The binder covers a mostly helical surface of a TonB C-terminal domain-containing protein from Nitrospira. One stretch of this surface mixes arginines with exposed leucine and methionine side chains, and a neighbouring stretch carries small residues, acidic groups and a lysine. Everything said here about structures, binding and outcomes comes from computed predictions, not measurements.

Target sequence: MNHPAIARTIPSRPDYGWLKDLLKRRIMSLQAYPRLARMQGWEGIVVVRATIKNDGSLLDAVVTESSGYASLDEDALKLMQRACPIRLQHDLGQSHIEVLIPVHYRLE

Starting design, a 94-residue minibinder: MSEVERLREAADKILDKYAPFYSDEQKQVFKNKARSFLDAGNVKAAFAFIAAVVDDDEVLEAMRKFLKEKGLGELDVDDLVEYADENEEKFKLN

Co-folded model of the target and the binder:
């Protein structure tokens, strides 16, 4: 008869794409363009490394790739702080993880 | 100290205290812009520009208290923000 499912259940490396997507959507819903940056026409992408605990709280957030504009970089950090704690859909499988979240600033 | 010098000092202190994530070089650019408005006699534009730079509700409330302490309470922070939103073209840095 068929093998039990055990033979195909060797764990692969966890995929945290669901967490990145959740955080990106949360940030987009909270995002407002910083006033100075809007006035200057400043645009860019800020990459934030967020350390998320298994309870969904934010342990740490740092800018790992600057937009070149302090106003955008600072706004992205504040957004990450406001986006957490988040409701995790799945156990992280460890006490915390780091994810890289791009935050986009466009004036179109 | 003259009125203009007092206003420049207040503007500088707000930027030093409430925009700490900007570098000293960037803060000097902001100070120079605010000073250009003050030199032209446009006190409201100078502080509206500063309000746009600090752009945080808690910081704007602290700025309100600071302005009142310096005898500048007639500069209403809510009006400054509205002025900044209505006059964005004046606040280009280049």
């Amino acid at each position: 008869m068929n093998h039990p499912a055990i033979a195909r259940t060797i764990p692969s490396r966890p995929d945290y794409g669901w967490l990145k997507d959740l955080l990106k959507r949360r940030i987009m819903s909270l995002q407002a363009y910083p006033r100075l940056a809007r006035m200057q026409g400043w645009e860019g992408i800020v990459v934030v490394r967020a350390t998320i605990k298994n309870d969904g709280s934010l342990l740490d957030a740092v800018v790992t790739e600057s937009s070149g504009y302090a106003s955008l970089d600072e706004d992205a950090l504040k957004l990450m702080q406001r986006a957490c704690p988040i409701r995790l859909q799945h156990d992280l499988g460890q006490s915390h993880i780091e994810v890289l979240i791009p935050v986009h600033y466009r004036l179109e | 100290m003259s009125e203009v010098e007092r206003l420049r000092e207040a503007a500088d202190k707000i930027l030093d205290k409430y925009a700490p994530f900007y570098s000293d070089e960037q803060k000097q650019v902001f100070k120079n812009k605010a000073r250009s408005f003050l030199d032209a006699g446009n006190v409201k534009a100078a502080f509206a520009f500063i309000a746009a730079v600090v752009d945080d509700d808690e910081v704007l409330e602290a700025m309100r208290k600071f302005l009142k302490e310096k005898g500048l309470g007639e500069l209403d922070v809510d009006d400054l923000v509205e002025y900044a939103d209505e006059n964005e073209e004046k606040f280009k840095l280049n």

Each step makes one or more swaps in the template, the best design so far, and is compared with it. Swaps are always in the binder.

## Step 1: Phe91Asn

Phe91Asn is predicted to be severely damaging. In the template, Phe91 sits in the binder's C-terminal loop, resting against the target's Met39 while its backbone hydrogen-bonds to the target's Gln40. With asparagine, the binder cannot be placed reliably. A small polar amide is probably a poor substitute for an aromatic ring beside methionine's greasy side chain.

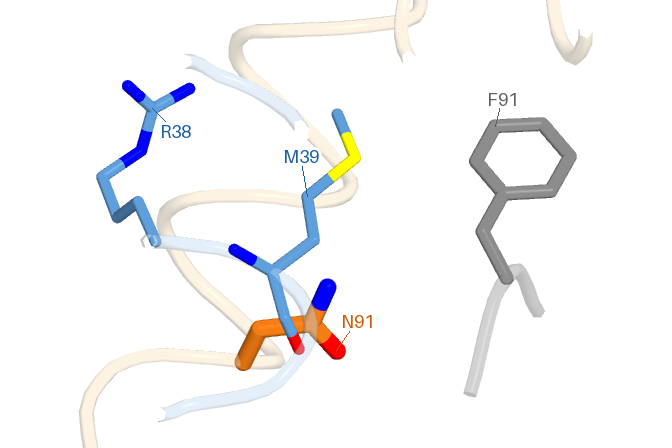
Phe91Asn near the target's Arg38 and Met39, with the variant laid onto the template's pose, the old side chain in gray, the new one in orange and target residues in blue. The close-ups each come from a single predicted structure, whose polar contacts are dashed; the description keeps to bonds found in a majority of the models.

## Step 2: Ala84Gly + Glu88Phe

The predicted effect of Ala84Gly + Glu88Phe is negative. Position 84, in helix 5, only grazes the target's Met39 with either residue. At loop position 88, phenylalanine keeps glutamate's contact with Met39 but cannot form its salt bridge to the target's Arg38. The binder's Asp85 also stops lying against the target's Arg35. The lost charge pair is a plausible cause, though glycine may loosen the helix too.

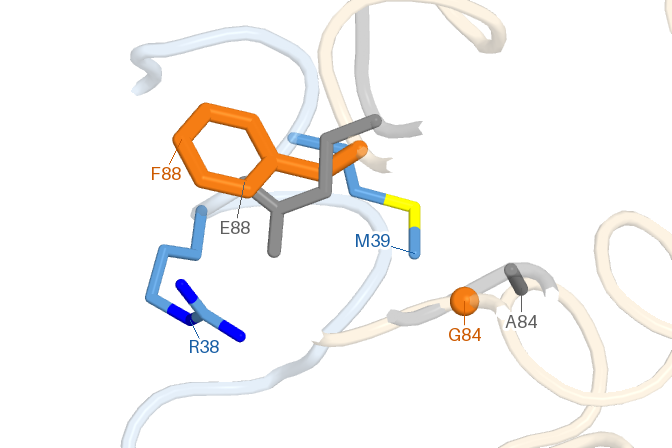
Ala84Gly + Glu88Phe beside the target's Arg38 and Met39.

## Step 3: Phe49Met + Glu88Asp

Phe49Met + Glu88Asp is predicted to be damaging. In helix 3, Phe49 brushes the target's Leu36, whereas methionine makes no lasting contact. Asp88 still touches the target's Met39 but loses the salt bridge to Arg38. Aspartate has glutamate's charge on a shorter side chain, which suggests that reach matters, although either swap could account for the outcome.

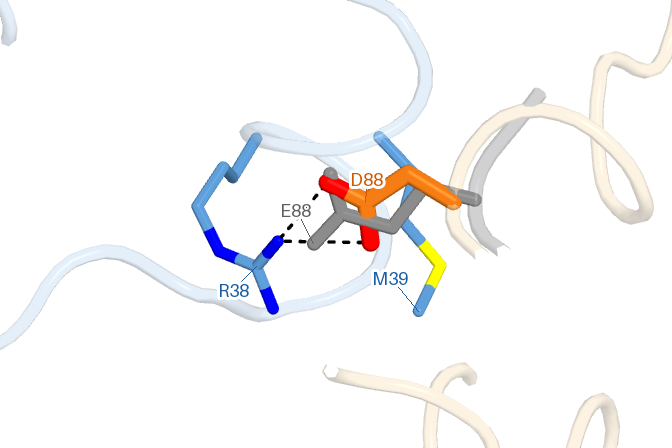
Glu88Asp beside the target's Arg38 and Met39.

## Step 4: Tyr22Ile + Asp56Glu

For Tyr22Ile + Asp56Glu, the predicted effect is strongly negative. Both positions lie in loops. Tyr22 leans on the target's Leu36 and Ala70, while isoleucine loses hold of both, and the binder's Phe21 leaves Ala70 as well. Glu56 preserves the salt bridge that aspartate makes with the target's Lys78. Suspicion therefore falls mainly on position 22, where a branched side chain may not reach as a ring does.

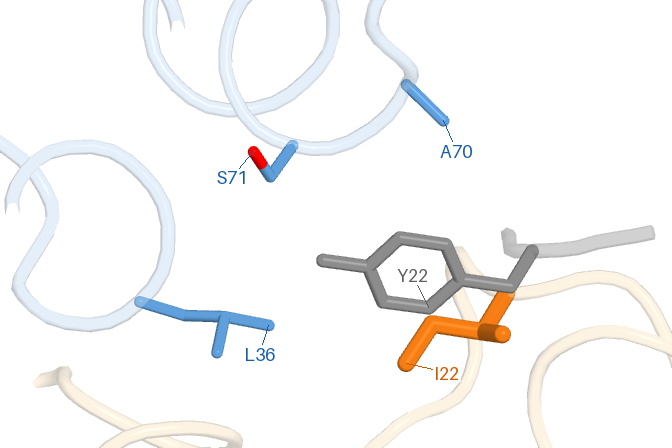
Tyr22Ile with the target's Leu36, Ala70 and Ser71.

## Step 5: Asp85Glu

Asp85Glu alone is predicted to be damaging. From helix 5, Asp85 lies against the target's Arg35 and forms salt bridges with both Arg35 and Arg38. Glutamate retains only the bridge to Arg35. The charge is unchanged, so the extra methylene probably moves the carboxylate away from the spot where it can serve both arginines.

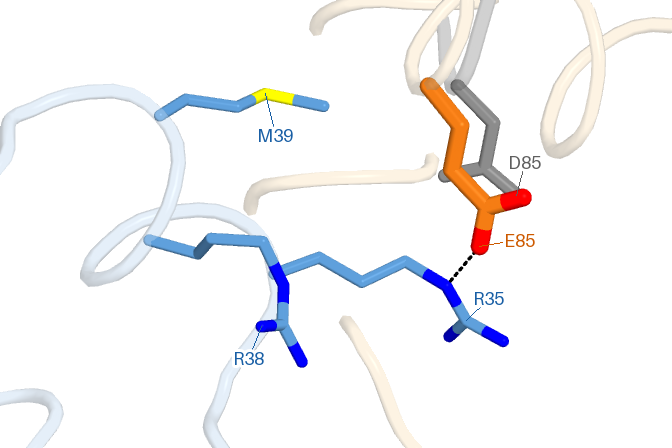
Asp85Glu with the target's Arg35, Arg38 and Met39.

## Step 6: Phe30Trp + Asp85Asn

Phe30Trp + Asp85Asn has a large negative predicted effect. No dependable binding arrangement emerges, so only the old contacts can guide us. Phe30, in helix 2, meets the target's Leu36, and tryptophan may crowd that space. Asparagine keeps the size of Asp85 but removes the charge that pairs with the target's arginines. The two effects cannot be separated.

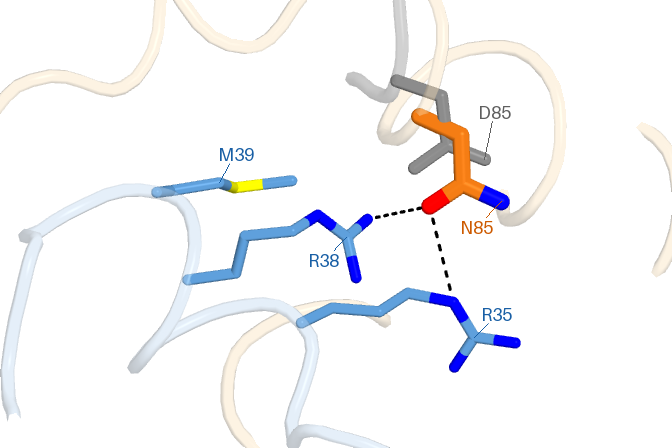
Asp85Asn near the target's Arg35, Arg38 and Met39.

## Step 7: Ala52Pro

Ala52Pro is predicted to be highly damaging. Ala52, in helix 3, sets its methyl group against the target's Met39, and with proline the position of the whole binder becomes uncertain. Proline lacks the backbone NH used in helical hydrogen bonding, so it may distort a helix that directly faces the target.

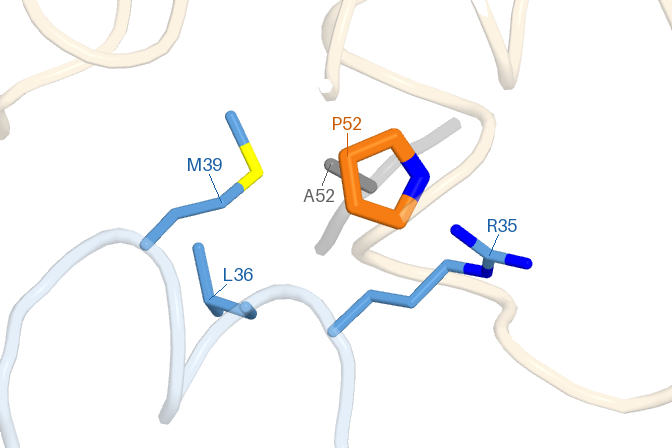
Ala52Pro near the target's Arg35, Leu36 and Met39.

## Step 8: Phe21Val + Asp24Glu

Phe21Val + Asp24Glu is predicted to be tolerated, with essentially no change. At loop position 21, valine touches the target's Ala70 and Glu74 just as phenylalanine does, so a ring seems unnecessary. Position 24, in helix 2, stays clear of the target with either acid. The starting design remains the template.

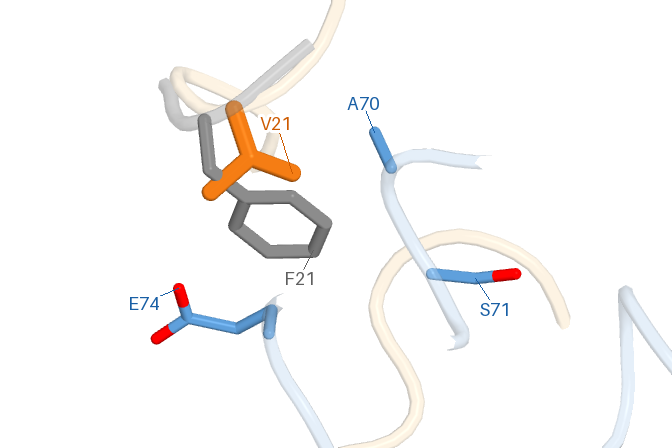
Phe21Val with the target's Ala70, Ser71 and Glu74.

## Step 9: Phe21Val + Val59His

The predicted effect of Phe21Val + Val59His is positive. Val21 again keeps the contacts with the target's Ala70 and Glu74, and position 59, in helix 4, engages the target neither before nor after. Elsewhere, the binder's Asp55 gains contact with the target's Pro34, while Tyr22 moves off Ala70. Comparison with step 8 hints at an indirect contribution from His59, but it is not tested alone. Both swaps enter the template.

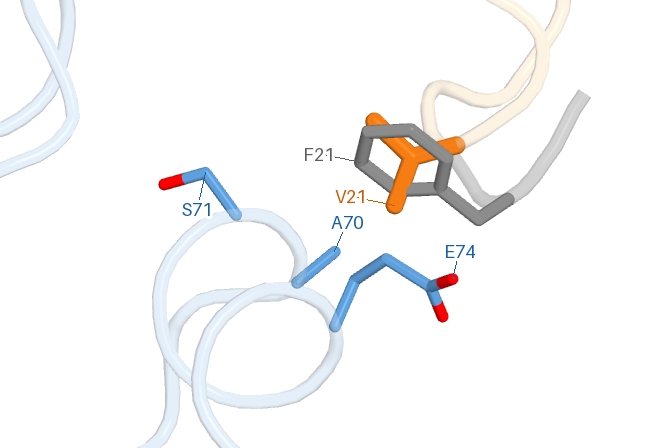
Phe21Val beside the target's Ala70, Ser71 and Glu74.

## Step 10: Phe30Leu + Ala52Leu + Glu88Gln

Together, Phe30Leu + Ala52Leu + Glu88Gln are predicted to be very damaging. Leu30 only skims the target's Leu36, and the binder's Val53 loses that residue too. Leu52 touches the target's Arg35 as well as Met39. Uncharged Gln88 stays on Met39 but has no salt bridge to Arg38, and Asp85 also loses its bridge to that arginine. The bulkier residue at 52 may wedge the surfaces apart, though any of the swaps could contribute.

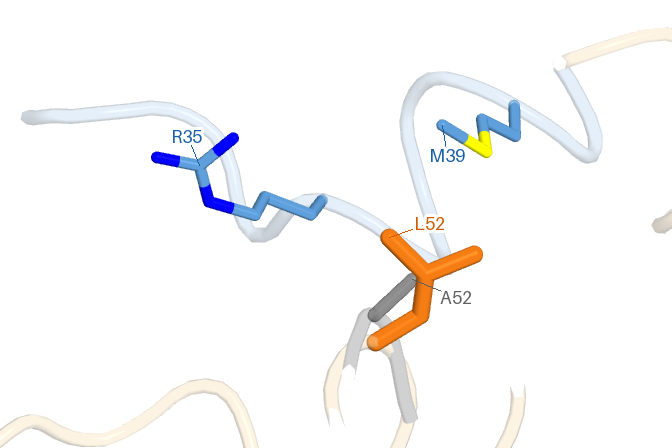
Ala52Leu with the target's Arg35 and Met39.

## Step 11: Ala52Gly + Phe91His

With Ala52Gly + Phe91His, the predicted effect is sharply negative. Both original side chains touch the target's Met39, and the variant has no trustworthy docked position. Glycine removes a methyl group and favors helices less, while histidine offers a smaller, more polar ring. Each could weaken the nonpolar cover over the methionine.

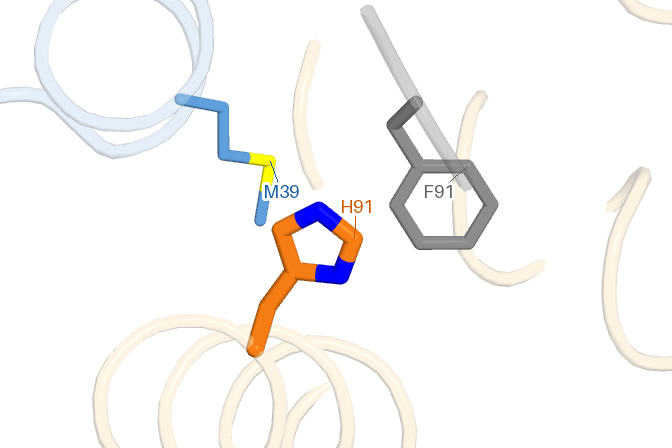
Phe91His near the target's Met39, with the variant laid onto the template's pose.

## Step 12: Tyr22His

Tyr22His is predicted to be advantageous. In the current template, Tyr22 touches the target's Leu36 and Ser71. Histidine instead settles against the target's Tyr69 and Ala70 and hydrogen-bonds to Asp73. The surrounding loop changes partners too: the binder's Pro20 now meets the target's Ala70, Ser71 and Glu74, while Val21 leaves Glu74.

Unlike the isoleucine of step 4, histidine is flat and can donate a hydrogen bond, and its compact ring may suit this partly acidic patch better than tyrosine's. His22 is carried forward.

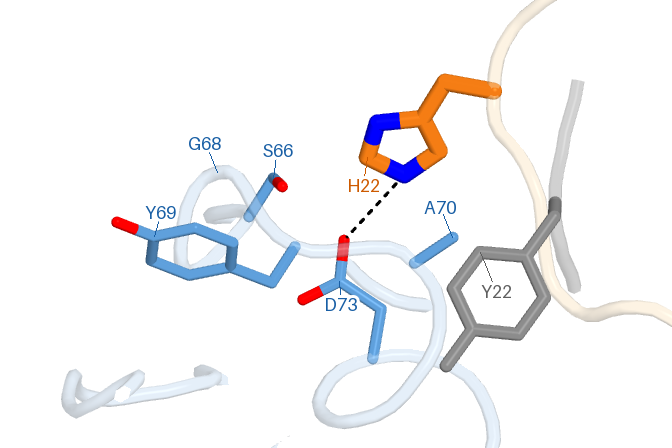
Tyr22His with the target's Ser66, Gly68, Tyr69, Ala70 and Asp73, the old binder laid onto the new pose.

## Step 13: Phe30Tyr

Phe30Tyr has a strongly negative predicted effect. The ring still meets the target's Leu36, but the binder's Pro20 loses Ala70, Ser71 and Glu74. Some contacts appear: His22 hydrogen-bonds to the target's Glu74, Ala52 touches Arg35, and Lys92 hydrogen-bonds to the backbone of Met39. These apparently do not compensate. In this template, the added hydroxyl may shift the binder enough to unseat Pro20.

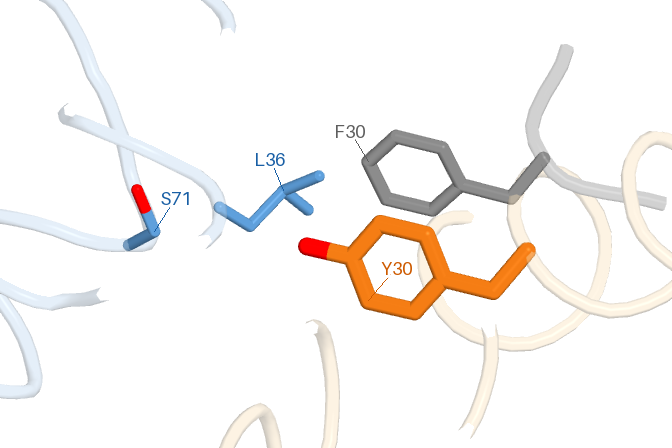
Phe30Tyr with the target's Leu36 and Ser71.

## Step 14: Lys27Leu + Phe30Tyr + Asp57Pro

Lys27Leu + Phe30Tyr + Asp57Pro is predicted to be advantageous. Tyr30 keeps the contact with the target's Leu36, and this time Pro20 stays in place. Neither position 27, in helix 2, nor position 57, at the start of helix 4, makes sustained contact with the target before or after.

Since tyrosine alone does badly, one or both companion swaps must change how the design responds to it, and the contacts do not show how. Leucine might improve internal packing, and proline is often comfortable at the start of a helix. All three swaps join the template.

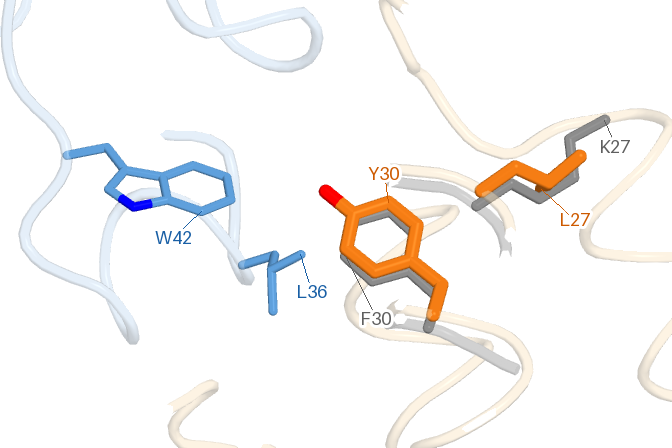
Lys27Leu + Phe30Tyr near the target's Leu36 and Trp42.

## Step 15: Pro20Ala + Ala52Met + Asp55Val

The predicted effect of Pro20Ala + Ala52Met + Asp55Val is heavily negative. Ala20 keeps the target's Ala70 but gives up Ser71 and Glu74. Met52 spreads over the target's Arg35, Leu36 and Met39. In the loop after helix 3, Asp55 lies against the target's Pro34 and Arg35, making both a salt bridge to the arginine and a hydrogen bond to its backbone. Valine can make neither with its side chain and ends up by the target's Ser71 and Asp75. Losing this polar anchor is probably costly, though it is not tested separately.

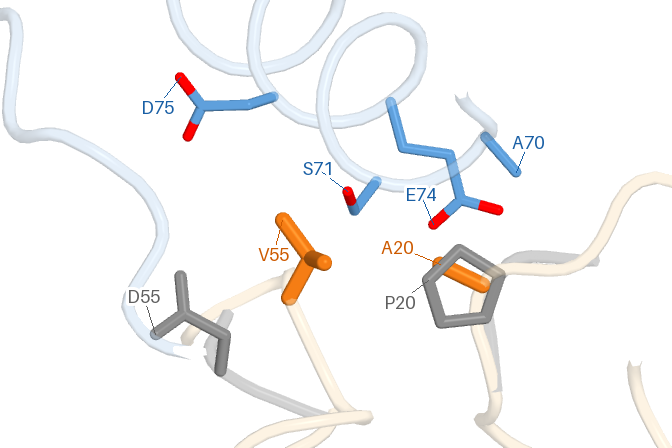
Pro20Ala + Asp55Val with the target's Ala70, Ser71, Glu74 and Asp75, the old binder laid onto the new pose.

## Step 16: Ala52Ile + Glu88Leu + Phe91Gly

Ala52Ile + Glu88Leu + Phe91Gly is predicted to be severely damaging. Ile52 reaches the target's Arg35 and Leu36 in addition to Met39. Leu88 keeps Met39 but forfeits the salt bridge to Arg38. Gly91 falls away from the target, and the binder's Leu93 loses its hold on Gln40, backbone hydrogen bond included. The binder's Asp55 no longer lies against Arg35 and approaches the target's Asp75, a like charge. The broader contact at 52 seems to be no substitute for these losses.

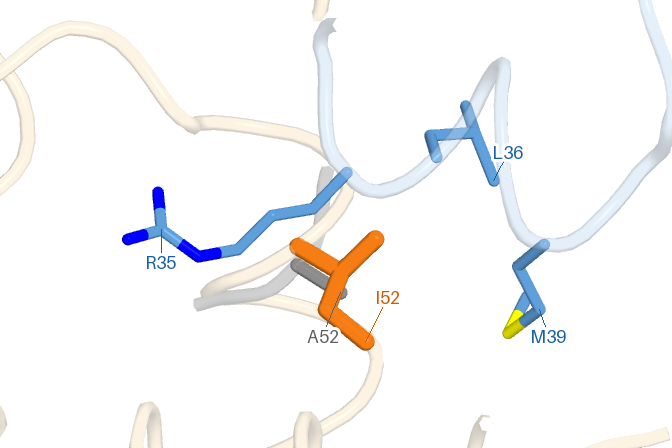
Ala52Ile with the target's Arg35, Leu36 and Met39.

## The resulting design and what the target wants

The best design is the template from step 14, carrying Phe21Val + Tyr22His + Lys27Leu + Phe30Tyr + Asp57Pro + Val59His. It is predicted to be far better than the start, and its interface is modelled with confidence.

Final sequence: MSEVERLREAADKILDKYAPVHSDEQLQVYKNKARSFLDAGNVKAAFAFIAAVVDDPEHLEAMRKFLKEKGLGELDVDDLVEYADENEEKFKLN

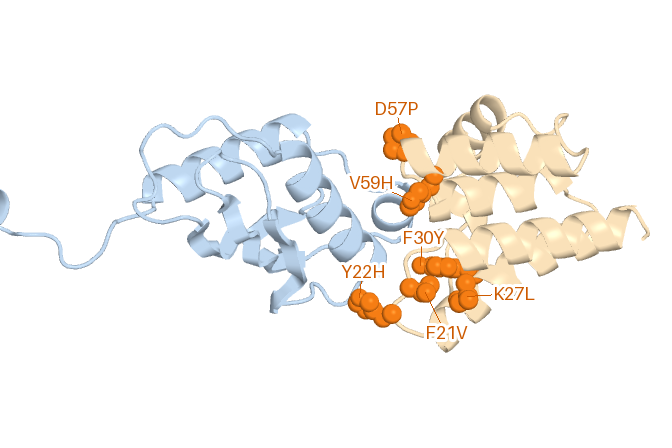
The whole final complex, with the target in pale blue, the binder in pale orange and side chains that differ from the start as orange spheres.

The predictions favor well-placed acids opposite the target's basic residues. On the binder, Asp55 pairs with Arg35, Asp85 with Arg35 and Arg38, Glu88 with Arg38, and Asp56 with Lys78. Length appears to matter as well as charge: aspartate fares better than glutamate at 85, and of the residues tried at 88, only glutamate bridges to Arg38.

Around the target's Met39, they favor a small alanine at binder position 52 and phenylalanine at 91, with the backbones of Phe91 and Leu93 hydrogen-bonding to the target's Gln40. The target's Leu36 is covered by the binder's Val53 and an aromatic ring at 30, where tyrosine is favored only together with the swaps at 27 and 57. On the stretch from the target's Tyr69 to Glu74, the preferred partners are Pro20 and a hydrogen-bonding His22.

The predictions argue against neutralizing the interface acids, putting small or polar residues at 91, and placing proline, glycine or bulky side chains at 52. Much of that evidence comes from combined swaps, so it is firmest for Phe91Asn and Ala52Pro, each tested alone.